The starting design was an antibody Fv set against a bacterial response regulator.

Target: MVPEDRTLLIIEDDRAFASVMRDFGRERGFKCIVAETGETGLHFAQYYKPSAIILDIGLPGIDGWTVMERLKENPETRHIPVHFMSANDANLDALRMGAIGYLTKPVDMKKLEKAFGNIEDILSKPVKRLLVVEDDAIQQESIRQLIGEDDIHIVAVPTGEKALEELESNRYDCMVLIWAWKT

Starting Fv: VH: QVQLVESGPALVKPTQTLTLTCSFSGFSLSASGIGVSWIRQPPGKALEWLALIFSDDMKFYSSSLKTRLTISKDTSKSQVVLTMTNMDPVDTATYYCARRYRFPGRFTDDFDLWGRGTLVTVSS VL: QPVLTQPPSASGTPGQRVTISCSGSSSDIGADDVSWYQQVPGTAPKLLIYGDSNRFSGVPDRFSGSKSATSASLAISGLQSEDEADYYCAALDTDEPVDWVFGGGTKLTVL

In silico complex, binder last:
């Protein structure tokens, strides 16, 4: 039996910055692979099935938001934790798409340590914690039934304001937002 | 039986374009997680990776040779084709096609199945 | 481009243990998996060891692989005449994630 590798996919078009992140990840015990485009990133995510993804939003061609959408639409990759990077401050938008964290460029060593700490925390947990934002109790129960029970601890809150309060006090692996404003 | 077989010319003149075909059987390139590569070996020298194509048509090339290489596939014929332009005597080698396979639970893939190879000589 | 350095030759007598080394940088050897290939003269290479130390299907347990930060080793115990072959280590290029780099090869002679 061979021990399971911890692998990191870095989707970043800037080769110099990608090399910095790769070297930092390797020092922390990750096997690292770099994709310089979103298309290559989607392929590597499916082929290599990495433990986590660091995703630059500002990619040439298909952007990081599109990459994130496709990762979450694909059953073979939707479970992979994603940590975003962006030149813009879009923290809540990243969390709404299911990212485990978000960094604003430029990135220094403290930000890298925080990002990798978040990734390591997610990868070390035996029980996943899910935050559900839904104001309808019937819909909350439907979501619980769809998701299942054994490995997942679900916390449901009725509003975005309560969700932000919950995120300030607790760590979550994923968040489900039920978007009802377009009825 | 699972196998790959290389075919193409044994002799090519300098500056000509080489086209090699890898015909495989016993597995499908339409299956996810399968790739096919070309690797060459000059007489008495080390192996050199050239190109890779995956089932989803993603393609990768050796950085030193990428301007000379084109890889393609025909899934219905179970074939992968390599084209290499502007051949030179230093390109004389045995050319192999090989399957790339990622073992469960592993990060990397490996060349788990090789063709017998085809010798290509580049000479005036 | 990274370089994986192997001794050009090695030798041993039947029954002995032989070790073939593969040296490289810590970023090429220490950070990524090393694979080993056996090539009997006149034939295609065959995968022998993957993931530093895992034997490929059908490979005898007298073959073993190991790795340190800058060096990988292939060991053959109970050497047999059919082990006479060329042996190549391989690793992925640090900067080109699908580009496999092969060592120069070691010719093993069984005396």
């Amino acid at each position: 039996m061979v021990p399971e590798d911890r692998t990191l996919l870095i989707i970043e078009d800037d080769r110099a910055f990608a090399s910095v992140m790769r070297d930092f990840g390797r020092e922390r015990g990750f096997k690292c692979i770099v994709a310089e485009t979103g298309e290559t990133g989607l392929h590597f995510a499916q082929y290599y099935k990495p433990s986590a993804i660091i995703l630059d939003i500002g990619l040439p061609g298909i952007d990081g938001w599109t990459v994130m959408e496709r990762l979450k639409e694909n059953p073979e990759t939707r479970h992979i934790p994603v940590h975003f990077m962006s030149a813009n401050d879009a923290n809540l938008d990243a969390l709404r798409m299911g990212a485990i964290g978000y960094l604003t460029k430029p990135v220094d060593m403290k930000k890298l340590e925080k990002a990798f700490g978040n990734i390591e925390d997610i990868l070390s947990k035996p029980v996943k914690r899910l935050l559900v934002v839904e104001d309808d109790a019937i819909q909350q129960e439907s979501i619980r039934q769809l998701i299942g029970e054994d490995d997942i601890h679900i916390v449901a809150v009725p509003t975005g304001e309560k969700a932000l309060e919950e995120l300030e006090s607790n760590r979550y692996d994923c968040m489900v937002l039920i978007w009802a404003w377009k009825t | 039986q699972v196998q790959l077989v290389e075919s193409g010319p044994a002799l090519v003149k300098p500056t000509q374009t080489l086209t090699l075909t890898c015909s495989f059987s016993g597995f499908s390139l339409s299956a996810s997680g399968i790739g096919v590569s070309w690797i060459r070996q000059p007489p008495g020298k080390a192996l050199e990776w050239l190109a890779l194509i995956f089932s989803d048509d993603m393609k990768f090339y050796s950085s030193s040779l990428k301007t000379r290489l084109t890889i393609s596939k025909d899934t219905s014929k179970s074939q992968v084709v390599l084209t290499m332009t502007n051949m030179d005597p230093v390109d004389t080698a045995t050319y192999y096609c090989a399957r790339r396979y990622r073992f469960p639970g592993r990060f990397t893939d490996d060349f788990d199945l090789w063709g017998r190879g085809t010798l290509v000589t580049v000479s005036s | 481009q990274p370089v994986l350095t192997q001794p050009p030759s090695a030798s041993g007598t039947p029954g002995q243990r032989v070790t073939i080394s593969c040296s490289g940088s810590s970023s090429d050897i220490g950070a990524d998996d090393v694979s080993w290939y056996q090539q009997v003269p006149g034939t295609a290479p065959k995968l022998l060891i993957y993931g530093d130390s895992n034997r490929f299907s059908g490979v005898p347990d007298r073959f073993s692989g190991s790795k340190s930060a800058t060096s990988a080793s292939l060991a053959i115990s109970g050497l047999q005449s059919e082990d006479e072959a060329d042996y190549y280590c391989a690793a992925l290029d640090t900067d080109e994630p699908v580009d496999w780099v092969f060592g120069g090869g070691t010719k093993l002679t069984v005396l």

Numbering runs sequentially along each chain. Binder residues are marked heavy or light, and unmarked residues are the target's. All structures were computed, and every verdict on binding is a prediction, not a measurement.

Heavy CDR-H2 lay along the helical face carrying Thr40, His43, Phe44 and Tyr47. CDR-H3 reached from Tyr47 and Tyr48 across the strand residues Thr7, Lys31 and Ile33 to the N-terminal loop around Asp5. Acidic residues in light CDR-L1 and CDR-L3 paired with Lys31 and the helical Arg15, Arg22 and Arg26.

## Round 1: heavy R102D and F107Q

Both mutations were in CDR-H3. Heavy Arg102 had rested against Tyr47 and Tyr48, while heavy Phe107 covered Asp5, Thr7, Lys31 and Ile33 and made a backbone hydrogen bond to Asp5. Predicted binding dropped sharply, and the variant could not be placed reliably. Losing either large contact surface could explain this, and the pair cannot be separated.

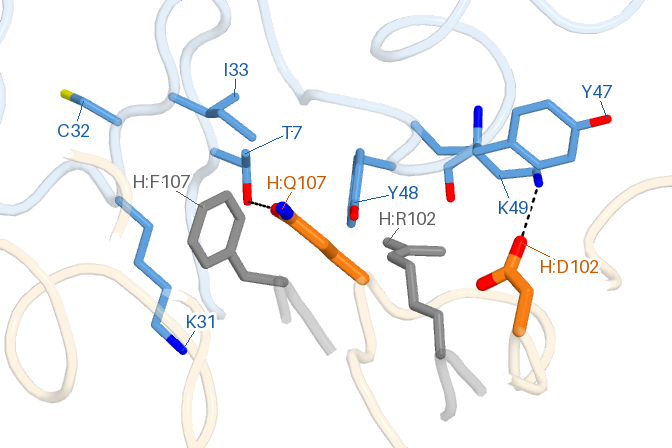
Heavy R102D and F107Q near Thr7, Lys31, Ile33, Tyr47 and Tyr48, with old side chains gray, new ones orange and target residues blue. Here and below, any dashes link polar atoms that lie close in one sampled model; a bond that most other predictions lack is treated as absent in the text.

## Round 2: heavy G105R

Heavy Gly105, in CDR-H3, had only grazed Glu4 and Asp5. For this variant, predicted affinity fell below the current lead's. No convincing pose emerged despite the nearby acids, so the loop may need glycine's small size or backbone freedom.

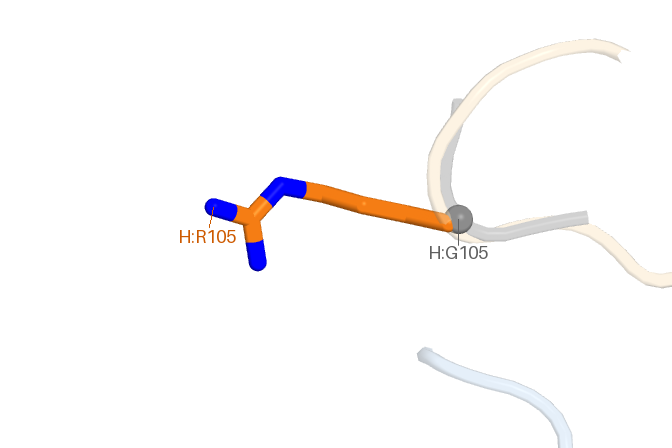
Heavy G105R laid onto the earlier pose, with no target residue close enough to draw.

## Round 3: heavy D109Y

Heavy Asp109, in CDR-H3, had sat against Tyr47 and hydrogen-bonded to it. According to the model, the mutation greatly decreased binding. The pose became uncertain, plausibly because a bulky ring cannot replace a compact hydrogen-bond acceptor here.

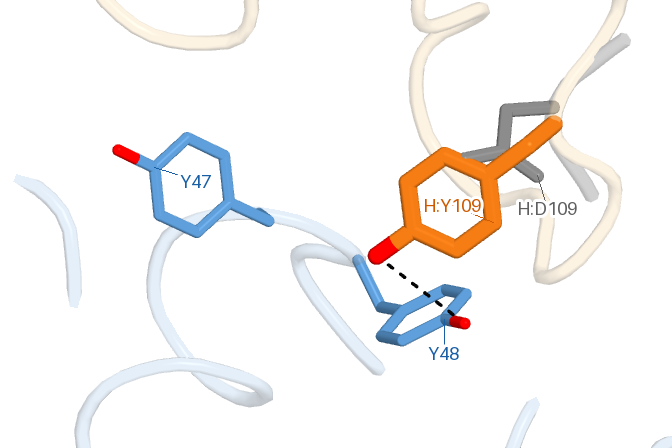
Heavy D109Y beside Tyr47 and Tyr48.

## Round 4: heavy D56I and light D32Q

Heavy Asp56 (CDR-H2) had hydrogen-bonded to His43, and light Asp32 (CDR-L1) had a salt bridge to Arg26. Predicted binding went far down, with no dependable pose. Isoleucine offers no side-chain hydrogen bond and glutamine no charge, but this round could not show which mattered.

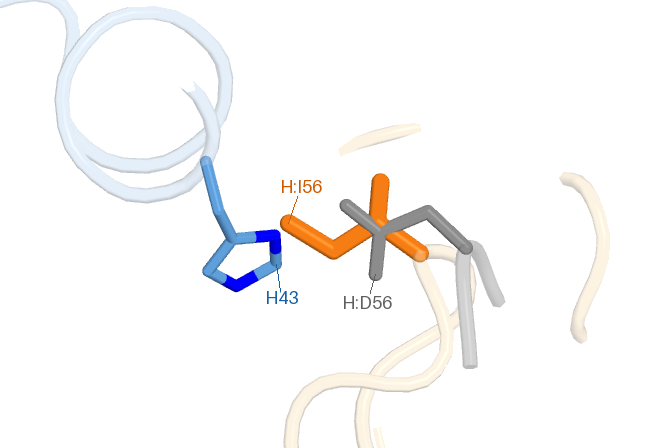
Heavy D56I laid onto the earlier pose, next to His43.

## Round 5: heavy F60L and light D33W

Heavy Phe60 (CDR-H2) had lain over Thr40, His43 and Phe44. Light Asp33 (CDR-L1) had paired with Lys31 while sitting near the like-charged Asp5. The variant's computed affinity fell steeply, and its placement was unresolved. Any relief of repulsion was perhaps outweighed by the lost ring, the lost salt bridge or tryptophan's bulk.

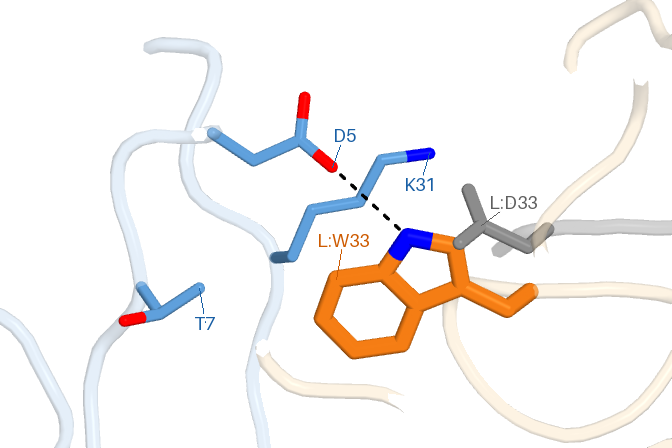
Light D33W near Asp5, Thr7 and Lys31.

## Round 6: light W100M

Light Trp100, in CDR-L3, had no lasting contact with the target. In the model, the mutation increased binding, and the variant became the current lead. Methionine made no stable contact either, but heavy Gly33 gained a backbone hydrogen bond to Tyr47, and light Lys67 was no longer close to the like-charged Lys31. The effect was probably indirect, through how the loops settled.

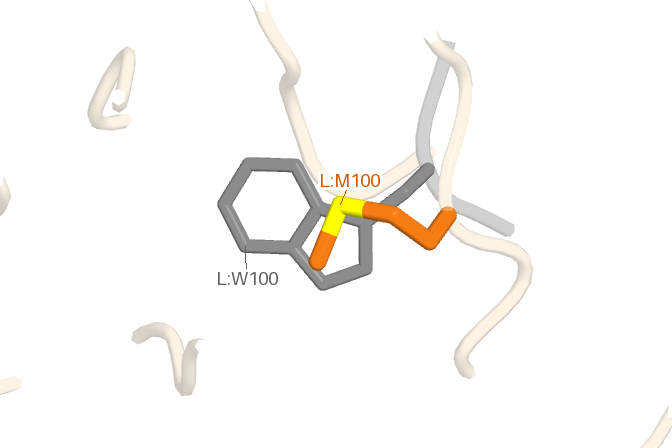
Light W100M, with no target residue within drawing range.

## Round 7: heavy G105L

Heavy Gly105 was still only brushing Glu4 and Asp5. With leucine there, predicted binding went down. The new side chain did lean on Glu4, but a hydrocarbon is a poor partner for an acid. Since arginine had also lost ground, the likelier common cause was the loss of glycine itself.

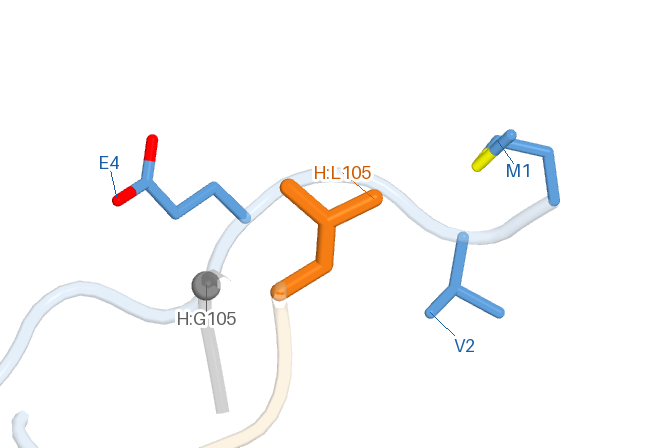
Heavy G105L near Met1, Val2 and Glu4.

## Round 8: heavy F54L

Heavy Phe54, in CDR-H2, had nestled against His43 and Tyr47. Predicted affinity for this variant fell far below the current lead's. No reliable pose remained. Leucine is still hydrophobic, which suggests that these two target rings favor a flat aromatic partner.

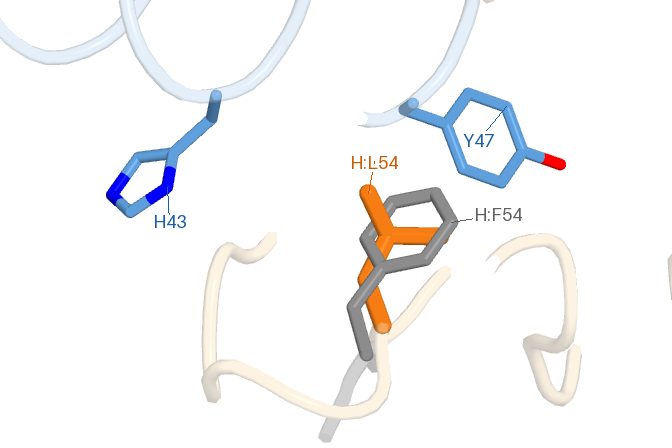
Heavy F54L beside His43 and Tyr47.

## Round 9: heavy M58Y

Heavy Met58, in CDR-H2, had touched Thr40 and His43. The model showed a large decrease in binding and gave no clear placement. A slim, flexible methionine can presumably follow the helix surface where a rigid ring cannot.

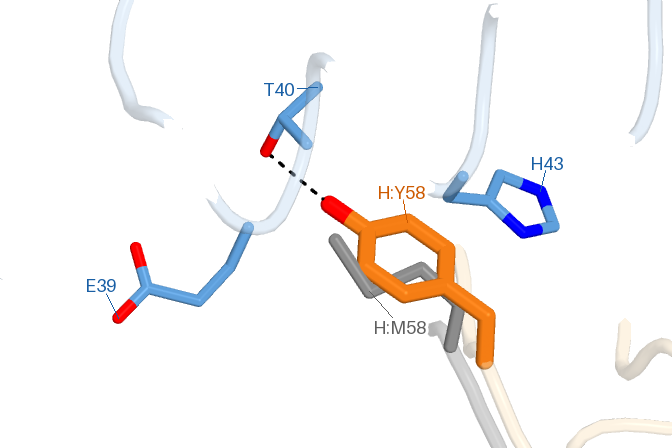
Heavy M58Y near Glu39, Thr40 and His43.

## Round 10: heavy F54W and F60H

Heavy Phe54 had contacted His43 and Tyr47, and heavy Phe60 had contacted His43 and Phe44. Predicted binding went down heavily, leaving the pose in doubt. Both replacements were aromatic, so ring size or polarity probably matters in at least one position.

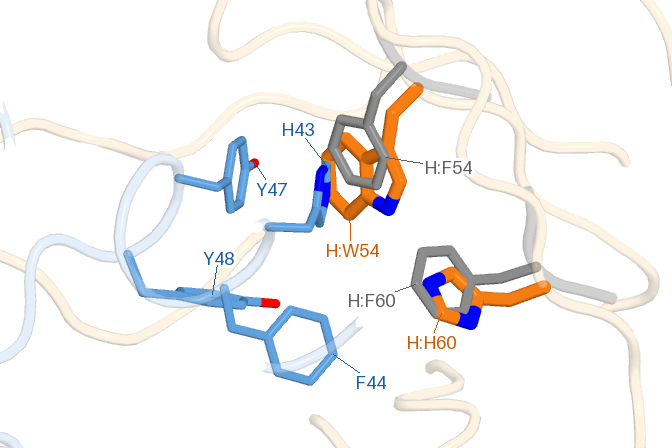
Heavy F54W and F60H near His43, Phe44, Tyr47 and Tyr48.

## Round 11: light A31I

Light Ala31, in CDR-L1, had rested on Arg26. The variant's computed affinity stayed about level, and the current lead was kept. Isoleucine touched the same arginine, suggesting room for bulk but little to gain from it.

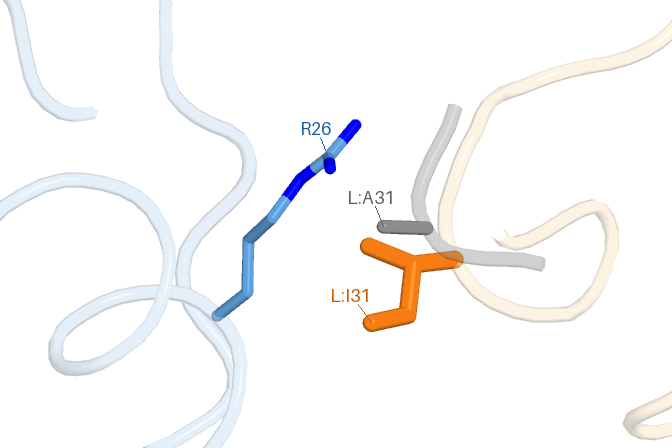
Light A31I beside Arg26.

## Round 12: heavy G33N and light T94D

Heavy Gly33 (CDR-H1) had its backbone hydrogen bond to Tyr47, and light Thr94 (CDR-L3) just skimmed Arg22 and Arg26. According to the model, the pair increased binding, and both were carried forward. Light Asp94 formed a salt bridge with Arg26 and lay against Arg22, adding a backbone hydrogen bond to it. Heavy Asn33 lost the bond to Tyr47 and hardly reached it. An acid between two arginines is an appealing explanation, but neither mutation was tested alone.

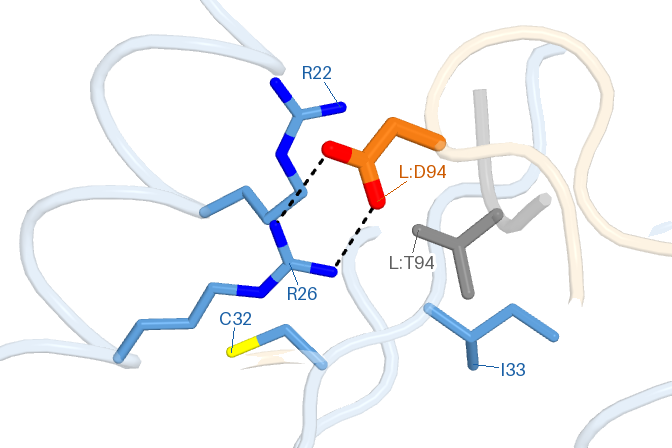
Light T94D near Arg22, Arg26, Cys32 and Ile33.

## Round 13: heavy F54G and light D94S

Heavy Phe54 had been against His43 and Tyr47, and light Asp94 had engaged Arg22 and Arg26. Predicted binding plunged, with no trustworthy pose. Given round 8, removing the ring could have been enough, so this says little about the aspartate.

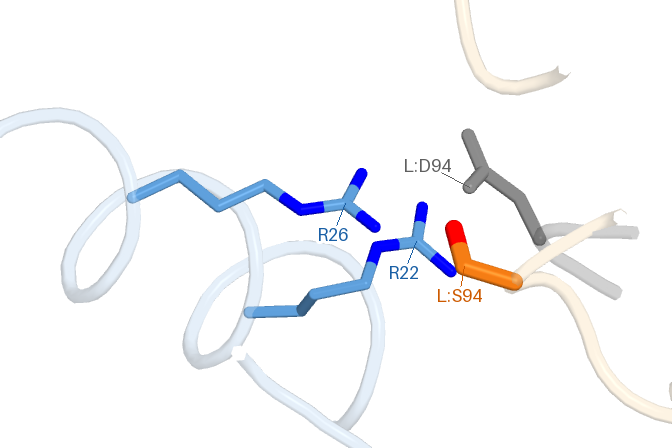
Light D94S laid onto the earlier pose, near Arg22 and Arg26.

## Round 14: light D32Y

Light Asp32 had held a salt bridge to Arg26. Predicted affinity for the variant was roughly unchanged, and the mutation was not kept. Tyrosine only brushed Arg26 and Cys32. Light Asp94 gained a salt bridge to Arg22, which may have compensated, while heavy Arg106 lost a hydrogen bond to the Pro3 backbone and heavy Arg102 came near the like-charged Lys49.

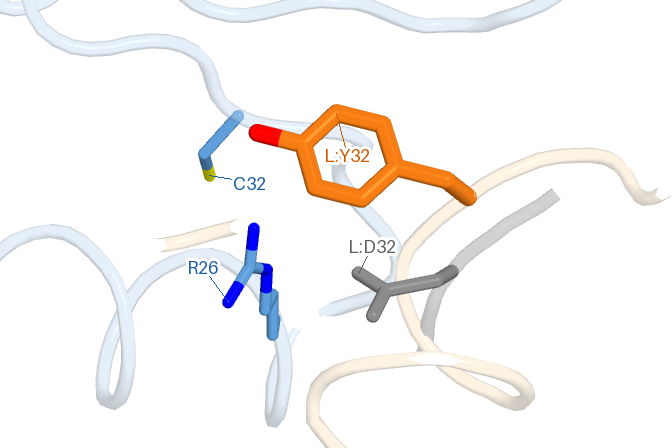
Light D32Y near Arg26 and Cys32.

## Round 15: light V98P

Light Val98, in CDR-L3, had sat against Phe44. The model showed increased binding, making this the current lead. Proline kept that contact, and light Asp28 gained a salt bridge to Arg26. Heavy Arg106 moved away from the like-charged Lys31 and from Val2, and heavy Met58 lost touch with Thr40. Proline may have stiffened the loop in a useful shape.

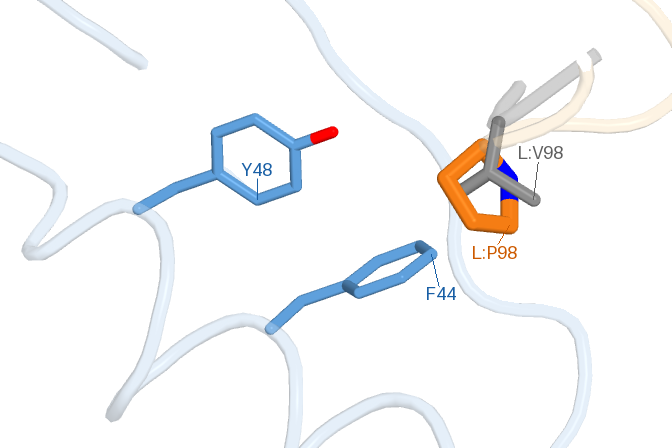
Light V98P beside Phe44 and Tyr48.

## Round 16: heavy R106I

Heavy Arg106, in CDR-H3, had made a salt bridge with Asp5 and a hydrogen bond to the Pro3 backbone. Predicted binding went down sharply. Isoleucine merely rested on Val2, apparently a poor trade for two polar links to this acidic loop.

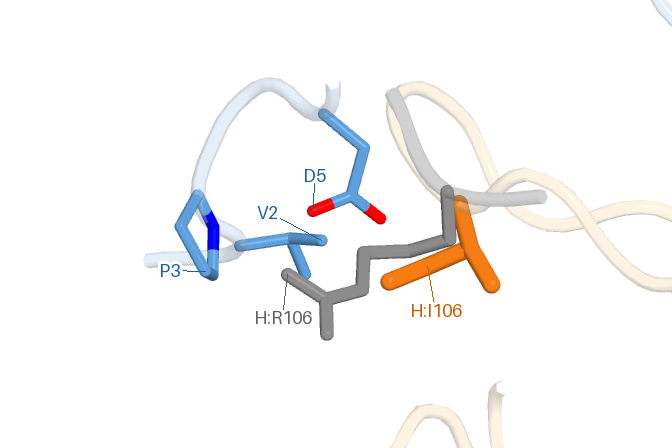
Heavy R106I near Val2, Pro3 and Asp5.

## Round 17: heavy F60L and light P97F

Heavy Phe60 had covered Thr40 and His43, and light Pro97 (CDR-L3) had touched Ile33 and Phe44. The variant's computed affinity fell a long way. Light Phe97 kept proline's contacts and added Tyr48, but heavy Leu60 had no lasting contact. Heavy Gly105, Arg106 and Phe107 also lost their hydrogen bonds to the N-terminal loop. Either mutation could have shifted the Fv.

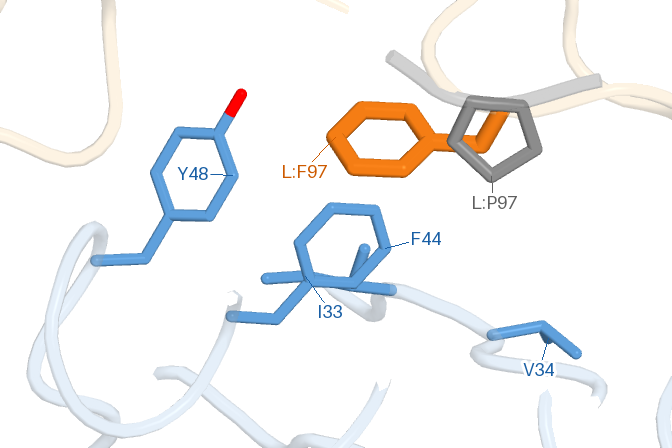
Light P97F near Ile33, Val34, Phe44 and Tyr48.

## What the predictions favor

The best design came from round 15 and carried heavy G33N with light T94D, V98P and W100M. Its predicted binding was far better than the start's, though the modelled interface was only moderately confident.

Best design: VH: QVQLVESGPALVKPTQTLTLTCSFSGFSLSASNIGVSWIRQPPGKALEWLALIFSDDMKFYSSSLKTRLTISKDTSKSQVVLTMTNMDPVDTATYYCARRYRFPGRFTDDFDLWGRGTLVTVSS VL: QPVLTQPPSASGTPGQRVTISCSGSSSDIGADDVSWYQQVPGTAPKLLIYGDSNRFSGVPDRFSGSKSATSASLAISGLQSEDEADYYCAALDDDEPPDMVFGGGTKLTVL

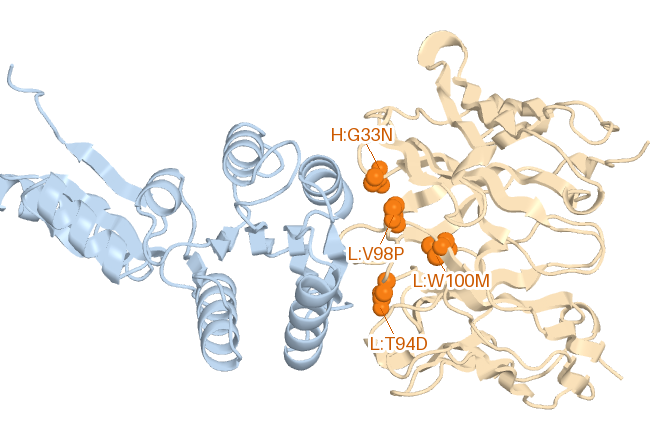
The final complex, with the target pale blue, the binder pale orange and the side chains that differ from the start as orange spheres.

On the His43 and Tyr47 helix, the predictions favor phenylalanine at heavy 54, a flexible methionine at heavy 58 and a compact hydrogen-bonding aspartate at heavy 109. At the N-terminal loop, they favor glycine at heavy 105 and arginine at heavy 106 to pair with Asp5. Heavy Asp56, Phe60, Arg102 and Phe107, and light Asp33 and Pro97, also look worth keeping, though each was changed only alongside another mutation.

The light chain had more room to move. The models favor proline at light 98 against Phe44, methionine over tryptophan at light 100 and, less certainly, an acid at light 94 facing Arg22 and Arg26. Light 31 and 32 tolerated larger residues without predicted gain.

The changes to avoid are reshaping the CDR-H2 contacts, putting a bulky side chain at heavy 105, and trading CDR-H3's polar links for hydrophobic bulk.